# Designing a minibinder for a uracil-DNA glycosylase-like protein

The target is a uracil-DNA glycosylase-like domain-containing protein from Bacteroidota, possibly just one domain of it.

Target sequence: MNKSTEFFDTKLDKIEHYQKFPSMRPFIGENYGKYNSRKIMLVAESHYLPPKSTISQNPENWYNSKQTDLSKEEIAWINTRGILSGDWKPNGHMIFRELNTRMSDFMDVKEFRAMTNVAFMNGFQRPAPETGDSIKKFCKPIDYKIGAQTINAVINIIEPDLVIFVSKLSWDELRWKIPKSELRVKYDFVCHPGTGGRYWHNKNYEHGMKKFKSLIESEVNTNV

Its binding site is built largely from loops, with some helical surface, and mixes charged, polar and hydrophobic side chains with several glycines. The binder has 63 residues and meets the site with two helices joined by a loop.

Starting binder: MSKEVLKEMLEEADEIFDSIQEMMKEVMRHPGEPNSDEIGEKLVALSYAIIDFLDFLEDLIAE

Folding the sequences together gives this model.
Amino acid sequence: MNKSTEFFDTKLDKIEHYQKFPSMRPFIGENYGKYNSRKIMLVAESHYLPPKSTISQNPENWYNSKQTDLSKEEIAWINTRGILSGDWKPNGHMIFRELNTRMSDFMDVKEFRAMTNVAFMNGFQRPAPETGDSIKKFCKPIDYKIGAQTINAVINIIEPDLVIFVSKLSWDELRWKIPKSELRVKYDFVCHPGTGGRYWHNKNYEHGMKKFKSLIESEVNTNV
Amino acid sequence: MSKEVLKEMLEEADEIFDSIQEMMKEVMRHPGEPNSDEIGEKLVALSYAIIDFLDFLEDLIAE
């Protein structure tokens, strides 16, 4: 009940970034699109690497690398599906604990992880150079380009009805570089739901958990 | 209690919250070390306690 479907993988594997780093492929929950017949995709910010890793510090080094250049530990840290399907650690995985807790309540799903009803990826395709810190102060133009291109390619394959950015940086820098398409996708933003998401819990903040609840519960983007 | 005093308490609690977040980042920088996961779980619990307190103070200020 914690698994990503492989249904889309033949198409996802054609995405250039995933040919280099197949472990970074999006988690597409096995129940994707089953909640009210809505395909919901979440886009966060970035992966991290182990504290001694330096391979992501220089964008050219990272984007000219491939998964076979990484250690087993580094691969585990960028393995989106492995992380989402595993036991969520308190420090780096609180975003998943919080998202799952809230969606379990909002979707009325108790028998399995509510995260299996959605797709998830990080928006930036380069892990943050400093473990635990935002990639924001390290971003270069190529990060925005590759991030937006990869998100767009995934959207064209898994065809979400709603894309919710759960990182302000990803919303501000990547959303508007995603080309307009013929798909009728609604895009929206909420702040990061992880531990320390003080704004996430603040009832007066516009982009917190209250807005997330509204987005999850609303009927959007139907063809009827 | 005056709204001025409540706002001062809110600011102090905010600083405590930020300190807890920095400790959580530090725990992430020590993967696989003894007690790392247990320390992380306790910091998570402290974070939620502070969030509850911040929410309580904000409610008092708003009334």

All structures and outcomes here come from computation, and none has been measured experimentally. Each design adds mutations to the template, the best binder so far, and is compared with it.

## 1. V27->E/D55->N

What happens with glutamate at position 27 in helix 1 and asparagine at 55 in helix 2?

Result: Predicted affinity is higher, and this becomes the template. E27 hydrogen bonds to target N91, where valine only packed. D55 had no stable partner, whereas N55 bonds to the backbone of target H201 and rests against N202. Either mutation, or both, may be responsible.

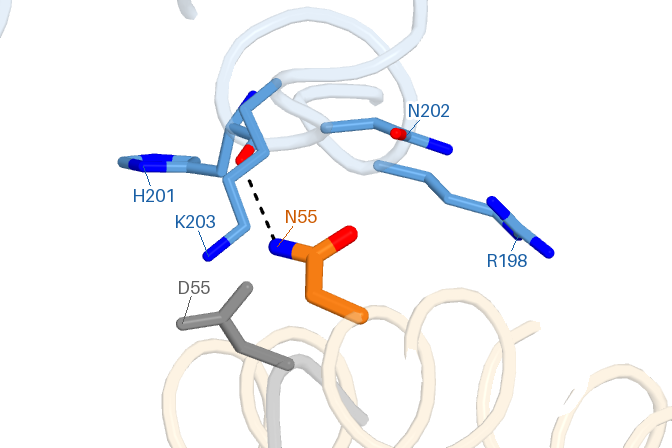
D55->N near target H201 and N202, with the old side chain gray, the new one orange and target residues blue. Only one of the repeated predictions is pictured each time, with dashes for its possible hydrogen bonds; only those that persist from model to model count as bonds in the text.

## 2. P31->Q

Does it matter if the binder's loop proline becomes glutamine?

Result: Predicted affinity is essentially unchanged, and the template stays. Both residues lie against target W77, and glutamine trades target P51 for K89, apparently an even exchange.

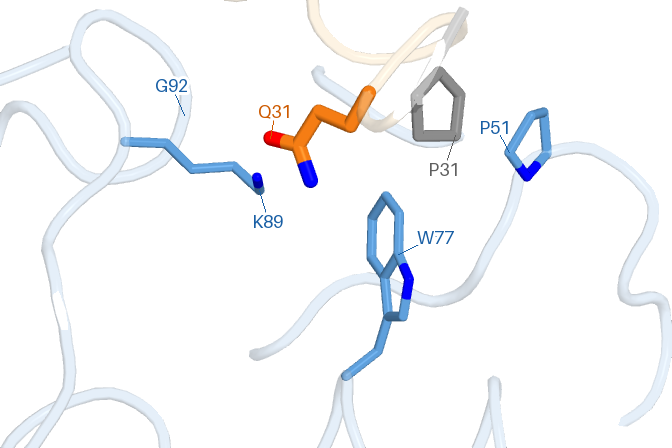
P31->Q beside target P51, W77 and K89.

## 3. M28->H/P31->Y/E58->W/D59->E

How does the binder fare with three new aromatic rings and a longer acid?

Result: It is a far poorer predicted binder, with no reliable bound structure. In the template, M28 nestles against target Y48, G92 and G132, while E58 pairs with target R198. Losing either interaction could hurt, but the four mutations cannot be separated.

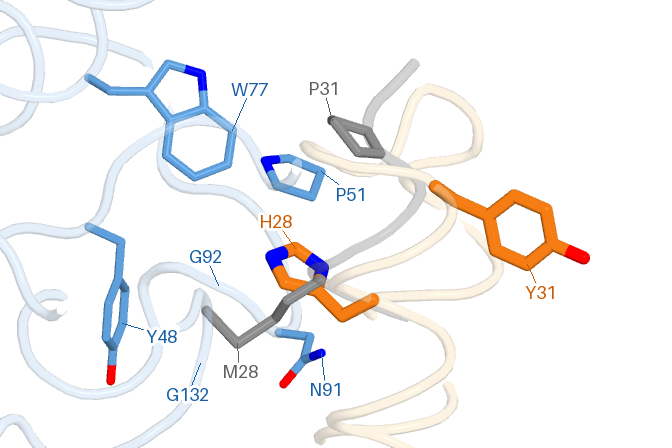
M28->H and P31->Y, overlaid on the template's pose, near target Y48, P51 and W77.

## 4. K25->N/M28->A

What follows from shortening two side chains on helix 1?

Result: The calculation strongly disfavors the pair and cannot place the binder with certainty. Asparagine lacks the charge for K25's salt bridge to target D133, and alanine is probably too small to fill M28's space.

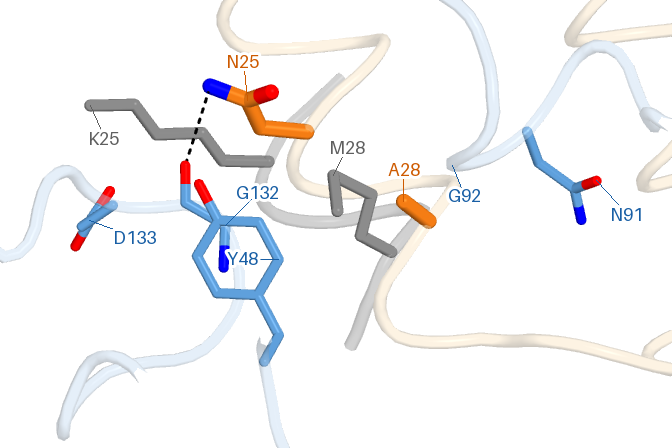
M28->A and K25->N near target Y48, G132 and D133.

## 5. G40->M

What does methionine do in place of this helix 2 glycine?

Result: Predicted affinity is much lower, and no dependable complex emerges. G40 grazes target P90 and N91, so there is probably no room for a long side chain.

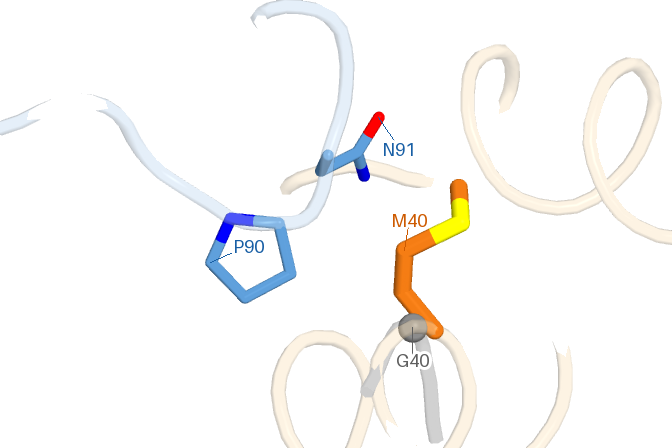
G40->M beside target P90 and N91.

## 6. E27->N/M28->N/D37->I/L54->Y

How do two asparagines on helix 1 combine with isoleucine and tyrosine on helix 2?

Result: They give a much poorer predicted binder whose placement is unresolved. The mutations put at risk E27's bond to target N91, M28's hydrophobic packing and L54's contact with target R198. No single cause is isolated.

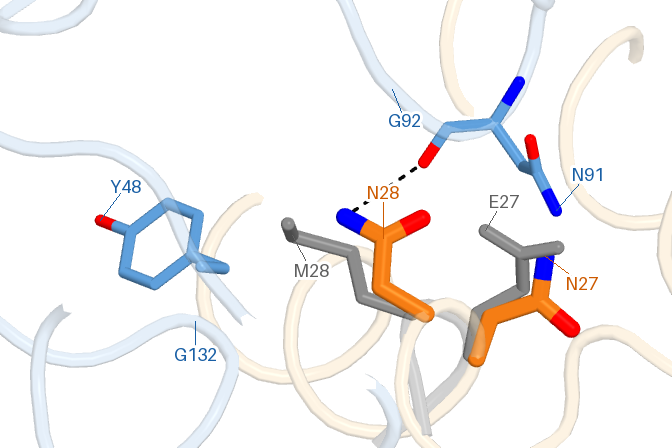
M28->N and E27->N near target Y48, N91 and G92.

## 7. M24->T/R29->L/V44->D/D59->Y

What is the effect of these two mutations on each helix?

Result: The design is heavily disfavored by the calculation, which settles on no binding mode. Leucine cannot reproduce R29's salt bridge to target D133, nor tyrosine D59's to target K203. Aspartate also puts a charge where V44 met target M94, and threonine shortens M24's reach toward target N91. Any of these may contribute.

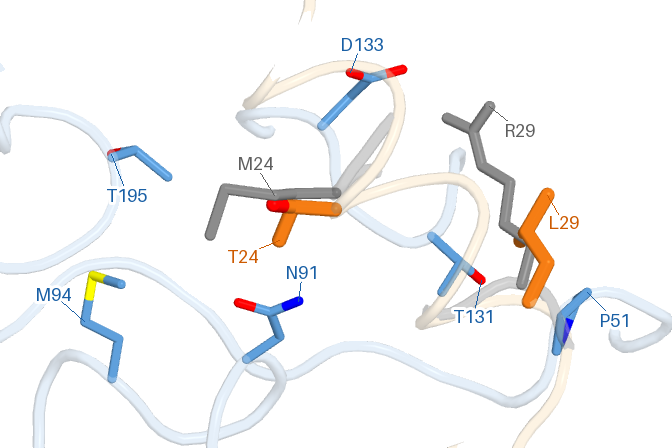
R29->L and M24->T near target N91, T131 and D133.

## 8. I51->V

Does removing one carbon from this helix 2 side chain make a difference?

Result: Predicted affinity is lower. Valine keeps isoleucine's partners, target R198 and H201, and adds G197, so local contacts do not explain the drop. Farther away, binder M24 loses target N91 and binder M28 loses target G132, suggesting a shift in how the binder sits.

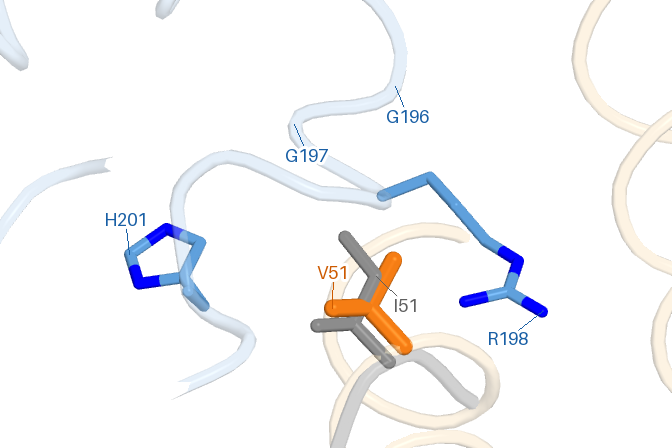
I51->V beside target G197, R198 and H201.

## 9. D37->V

What if an aspartate early in helix 2 becomes valine?

Result: This is a poorer predicted binder. Both side chains only brush the target around P90. Binder M24 and M28 lose the same contacts as in design 8, so the cost may again be indirect.

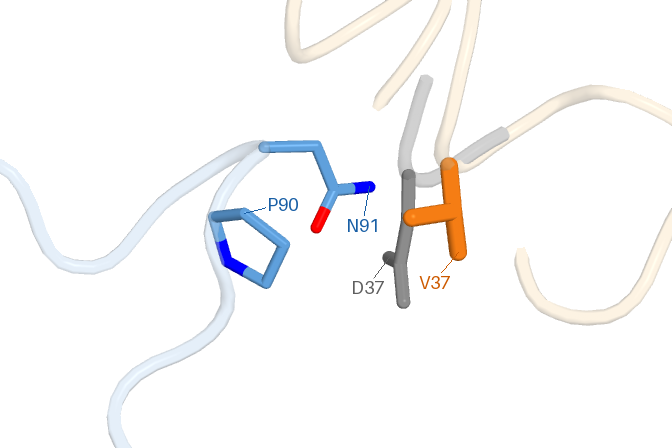
D37->V near target P90 and N91.

## 10. G32->Y

What does tyrosine do in place of the binder's loop glycine?

Result: The calculation favors it, and Y32 joins the template. Glycine had no lasting contact, but tyrosine hydrogen bonds to target E73 and W77 and leans on E73. Binder D37 also gains a salt bridge to target K89. The large ring seems to reach surface that was previously unused.

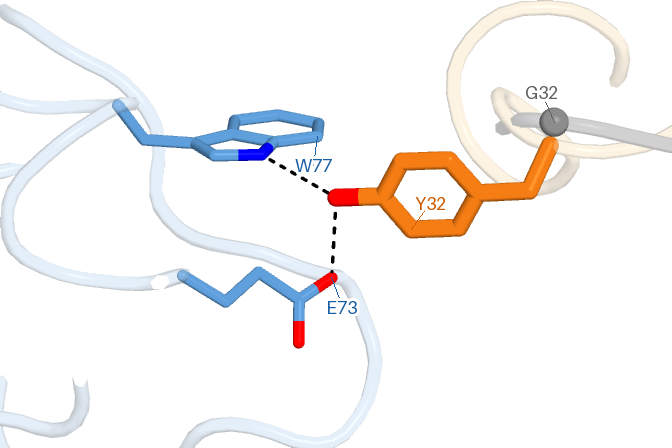
G32->Y beside target E73 and W77.

## 11. S36->E

How does glutamate compare with serine near the start of helix 2?

Result: Predicted affinity is far lower. Serine lightly touches target K89, yet glutamate finds no consistent partner. Binder F17, M28 and P31 lose their packing with target R198, G92 and W77, respectively. A wider rearrangement is plausible, though the contacts do not clearly account for so large a loss.

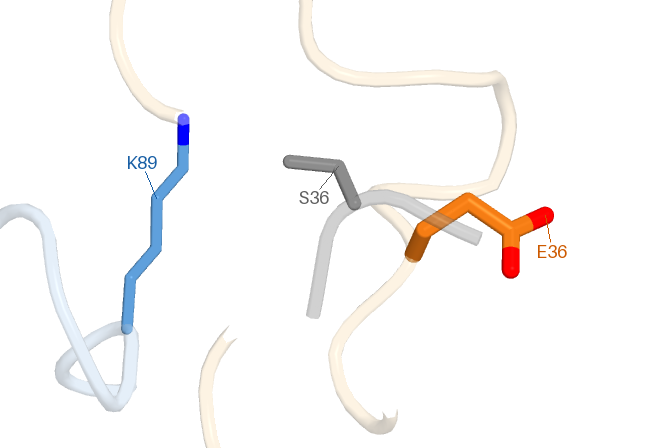
S36->E near target K89.

## 12. E27->N/M28->Y/D37->R/G40->L

What comes of mutating both helices on either side of the loop?

Result: The design is a far poorer predicted binder, without a trustworthy bound model. Arginine reverses the charge that paired D37 with target K89. Leucine may crowd position 40, as proposed for methionine, and the mutations at 27 and 28 may add to the cost.

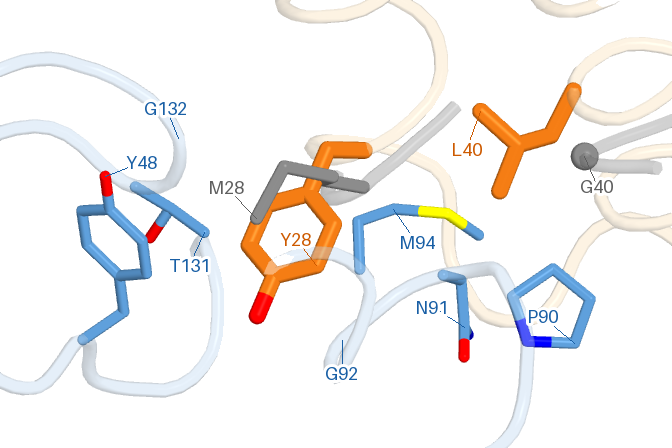
M28->Y and G40->L near target Y48, P90 and N91.

## 13. D59->E

Does lengthening this acid near the end of helix 2 matter?

Result: The calculation shows no clear preference, so the template is kept. D59 forms a salt bridge with target K203 and a hydrogen bond with N204, while E59 merely skims N204. These interactions appear to contribute little.

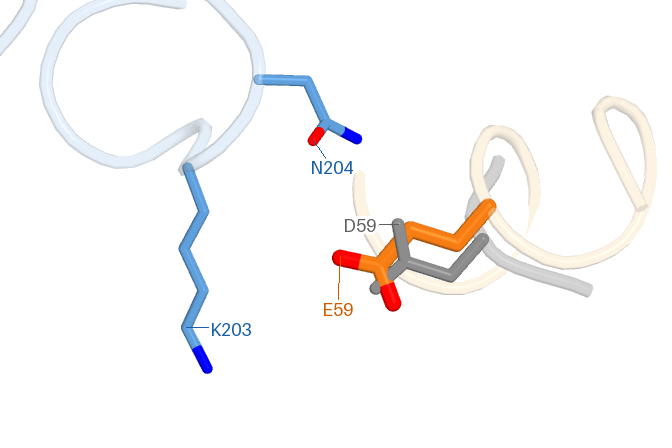
D59->E beside target K203 and N204.

## 14. F17->Y/P31->Q/S47->Y/D59->E

What happens when a new tyrosine on each helix accompanies the mutations from designs 2 and 13?

Result: This is a better predicted binder, and all four mutations enter the template. Where S47 had no regular partner, Y47 lies against target M94 and G197 and hydrogen bonds to the backbone of G194, T195 and G197. Glycine-rich loops often leave their backbone accessible, which suits a hydroxyl on a long, rigid side chain.

Y17 retains phenylalanine's contact with target R198, Q31 engages target K89, and E59 pairs with target K203. Binder Y32 exchanges its hydrogen bonds for packing against target W77 and K89. Y47 is a plausible contributor to the gain, but it is not tested alone.

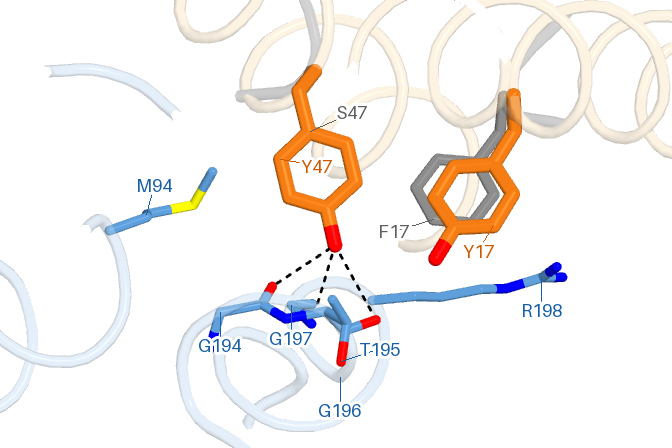
S47->Y and F17->Y near target M94 and the stretch from G194 to R198.

## 15. Y47->K/A62->E

How does helix 2 fare with lysine in its middle and glutamate at its tip?

Result: Predicted affinity is lower. K47 still reaches target M94 and the G194 backbone but gives up T195 and G197, and binder Q21 loses its bond to target T195. E62 makes only glancing contact with target N204, so the missing tyrosine is the likelier cause.

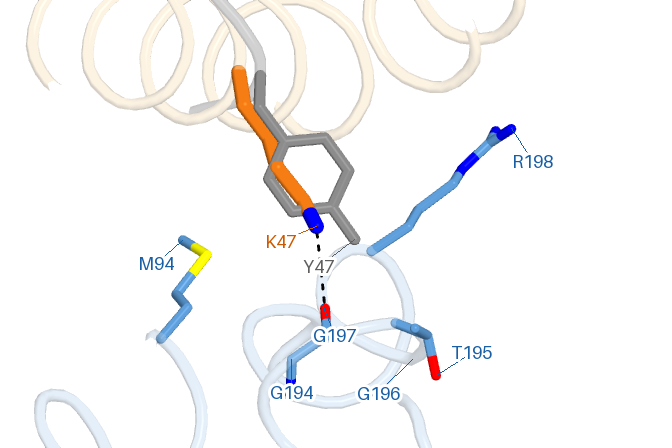
Y47->K beside target M94, G194, T195 and G197.

## 16. D14->S/S36->N/I51->L/N55->H

What is the effect of a serine on helix 1 together with three mutations along helix 2?

Result: The combination is disfavored by the calculation, and the template stands. D14's salt bridge to target R198 becomes a hydrogen bond, and H55 loses N55's bonds to target R198 and N202. L51 keeps its packing, and N36 has no firm contact. Weaker polar pairing may explain the decline, though no mutation is isolated.

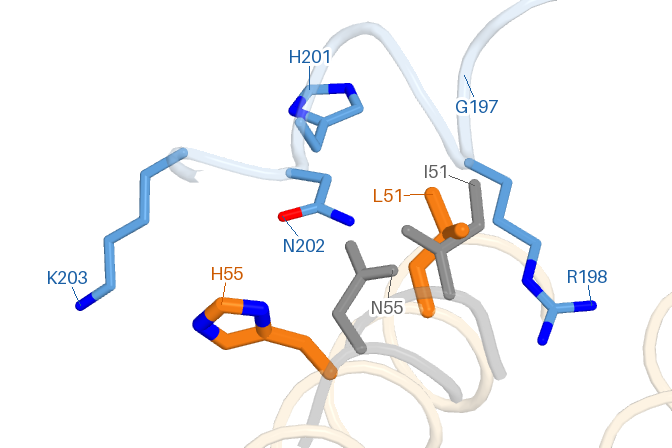
I51->L and N55->H near target R198, H201 and N202.

## The best design

Design 14 is the best overall and a far better predicted binder than the start. It carries F17->Y/V27->E/P31->Q/G32->Y/S47->Y/D55->N/D59->E, and its interface is modelled with confidence.

Final binder: MSKEVLKEMLEEADEIYDSIQEMMKEEMRHQYEPNSDEIGEKLVALYYAIIDFLNFLEELIAE

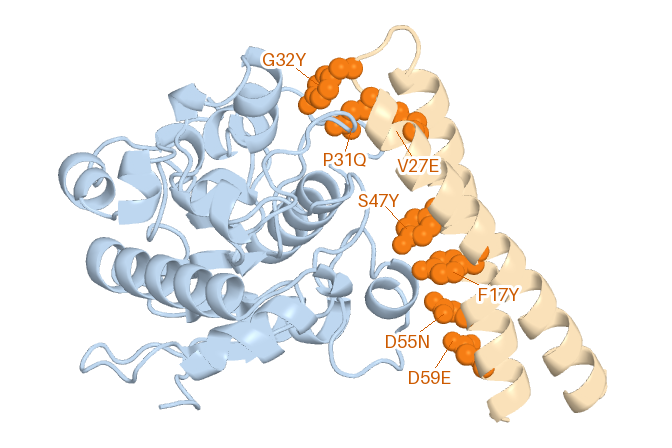
The final complex, with the target pale blue, the binder pale orange and side chains that differ from the start as orange spheres.

## What this target wants from a binder

The predictions favor hydrophobic packing bordered by complementary charges. In the best model, binder M24, V44 and Y48 gather around target M94, while binder M28 meets target Y48 and nearby glycines. Binder Y17, I51 and L54 lie against target R198, with isoleucine preferred to valine at 51. Acids at binder positions 14 and 58 pair with target R198, an acid at 37 with target K89, and bases at 25 and 29 with target D133.

The favored designs also add hydrogen bonding and aromatic reach: E27 toward target N91, N55 toward target N202, Y32 beside target W77, and Y47 against the target backbone around T195. Of these, only Y32 is shown to help on its own. Position 31 accepts proline or glutamine, and position 59 either acid.

The predictions argue against bulk at binder position 40, glutamate at 36 and valine at 37. Every design replacing M28 is also strongly disfavored, although each carries other mutations, so keeping that methionine is the cautious choice.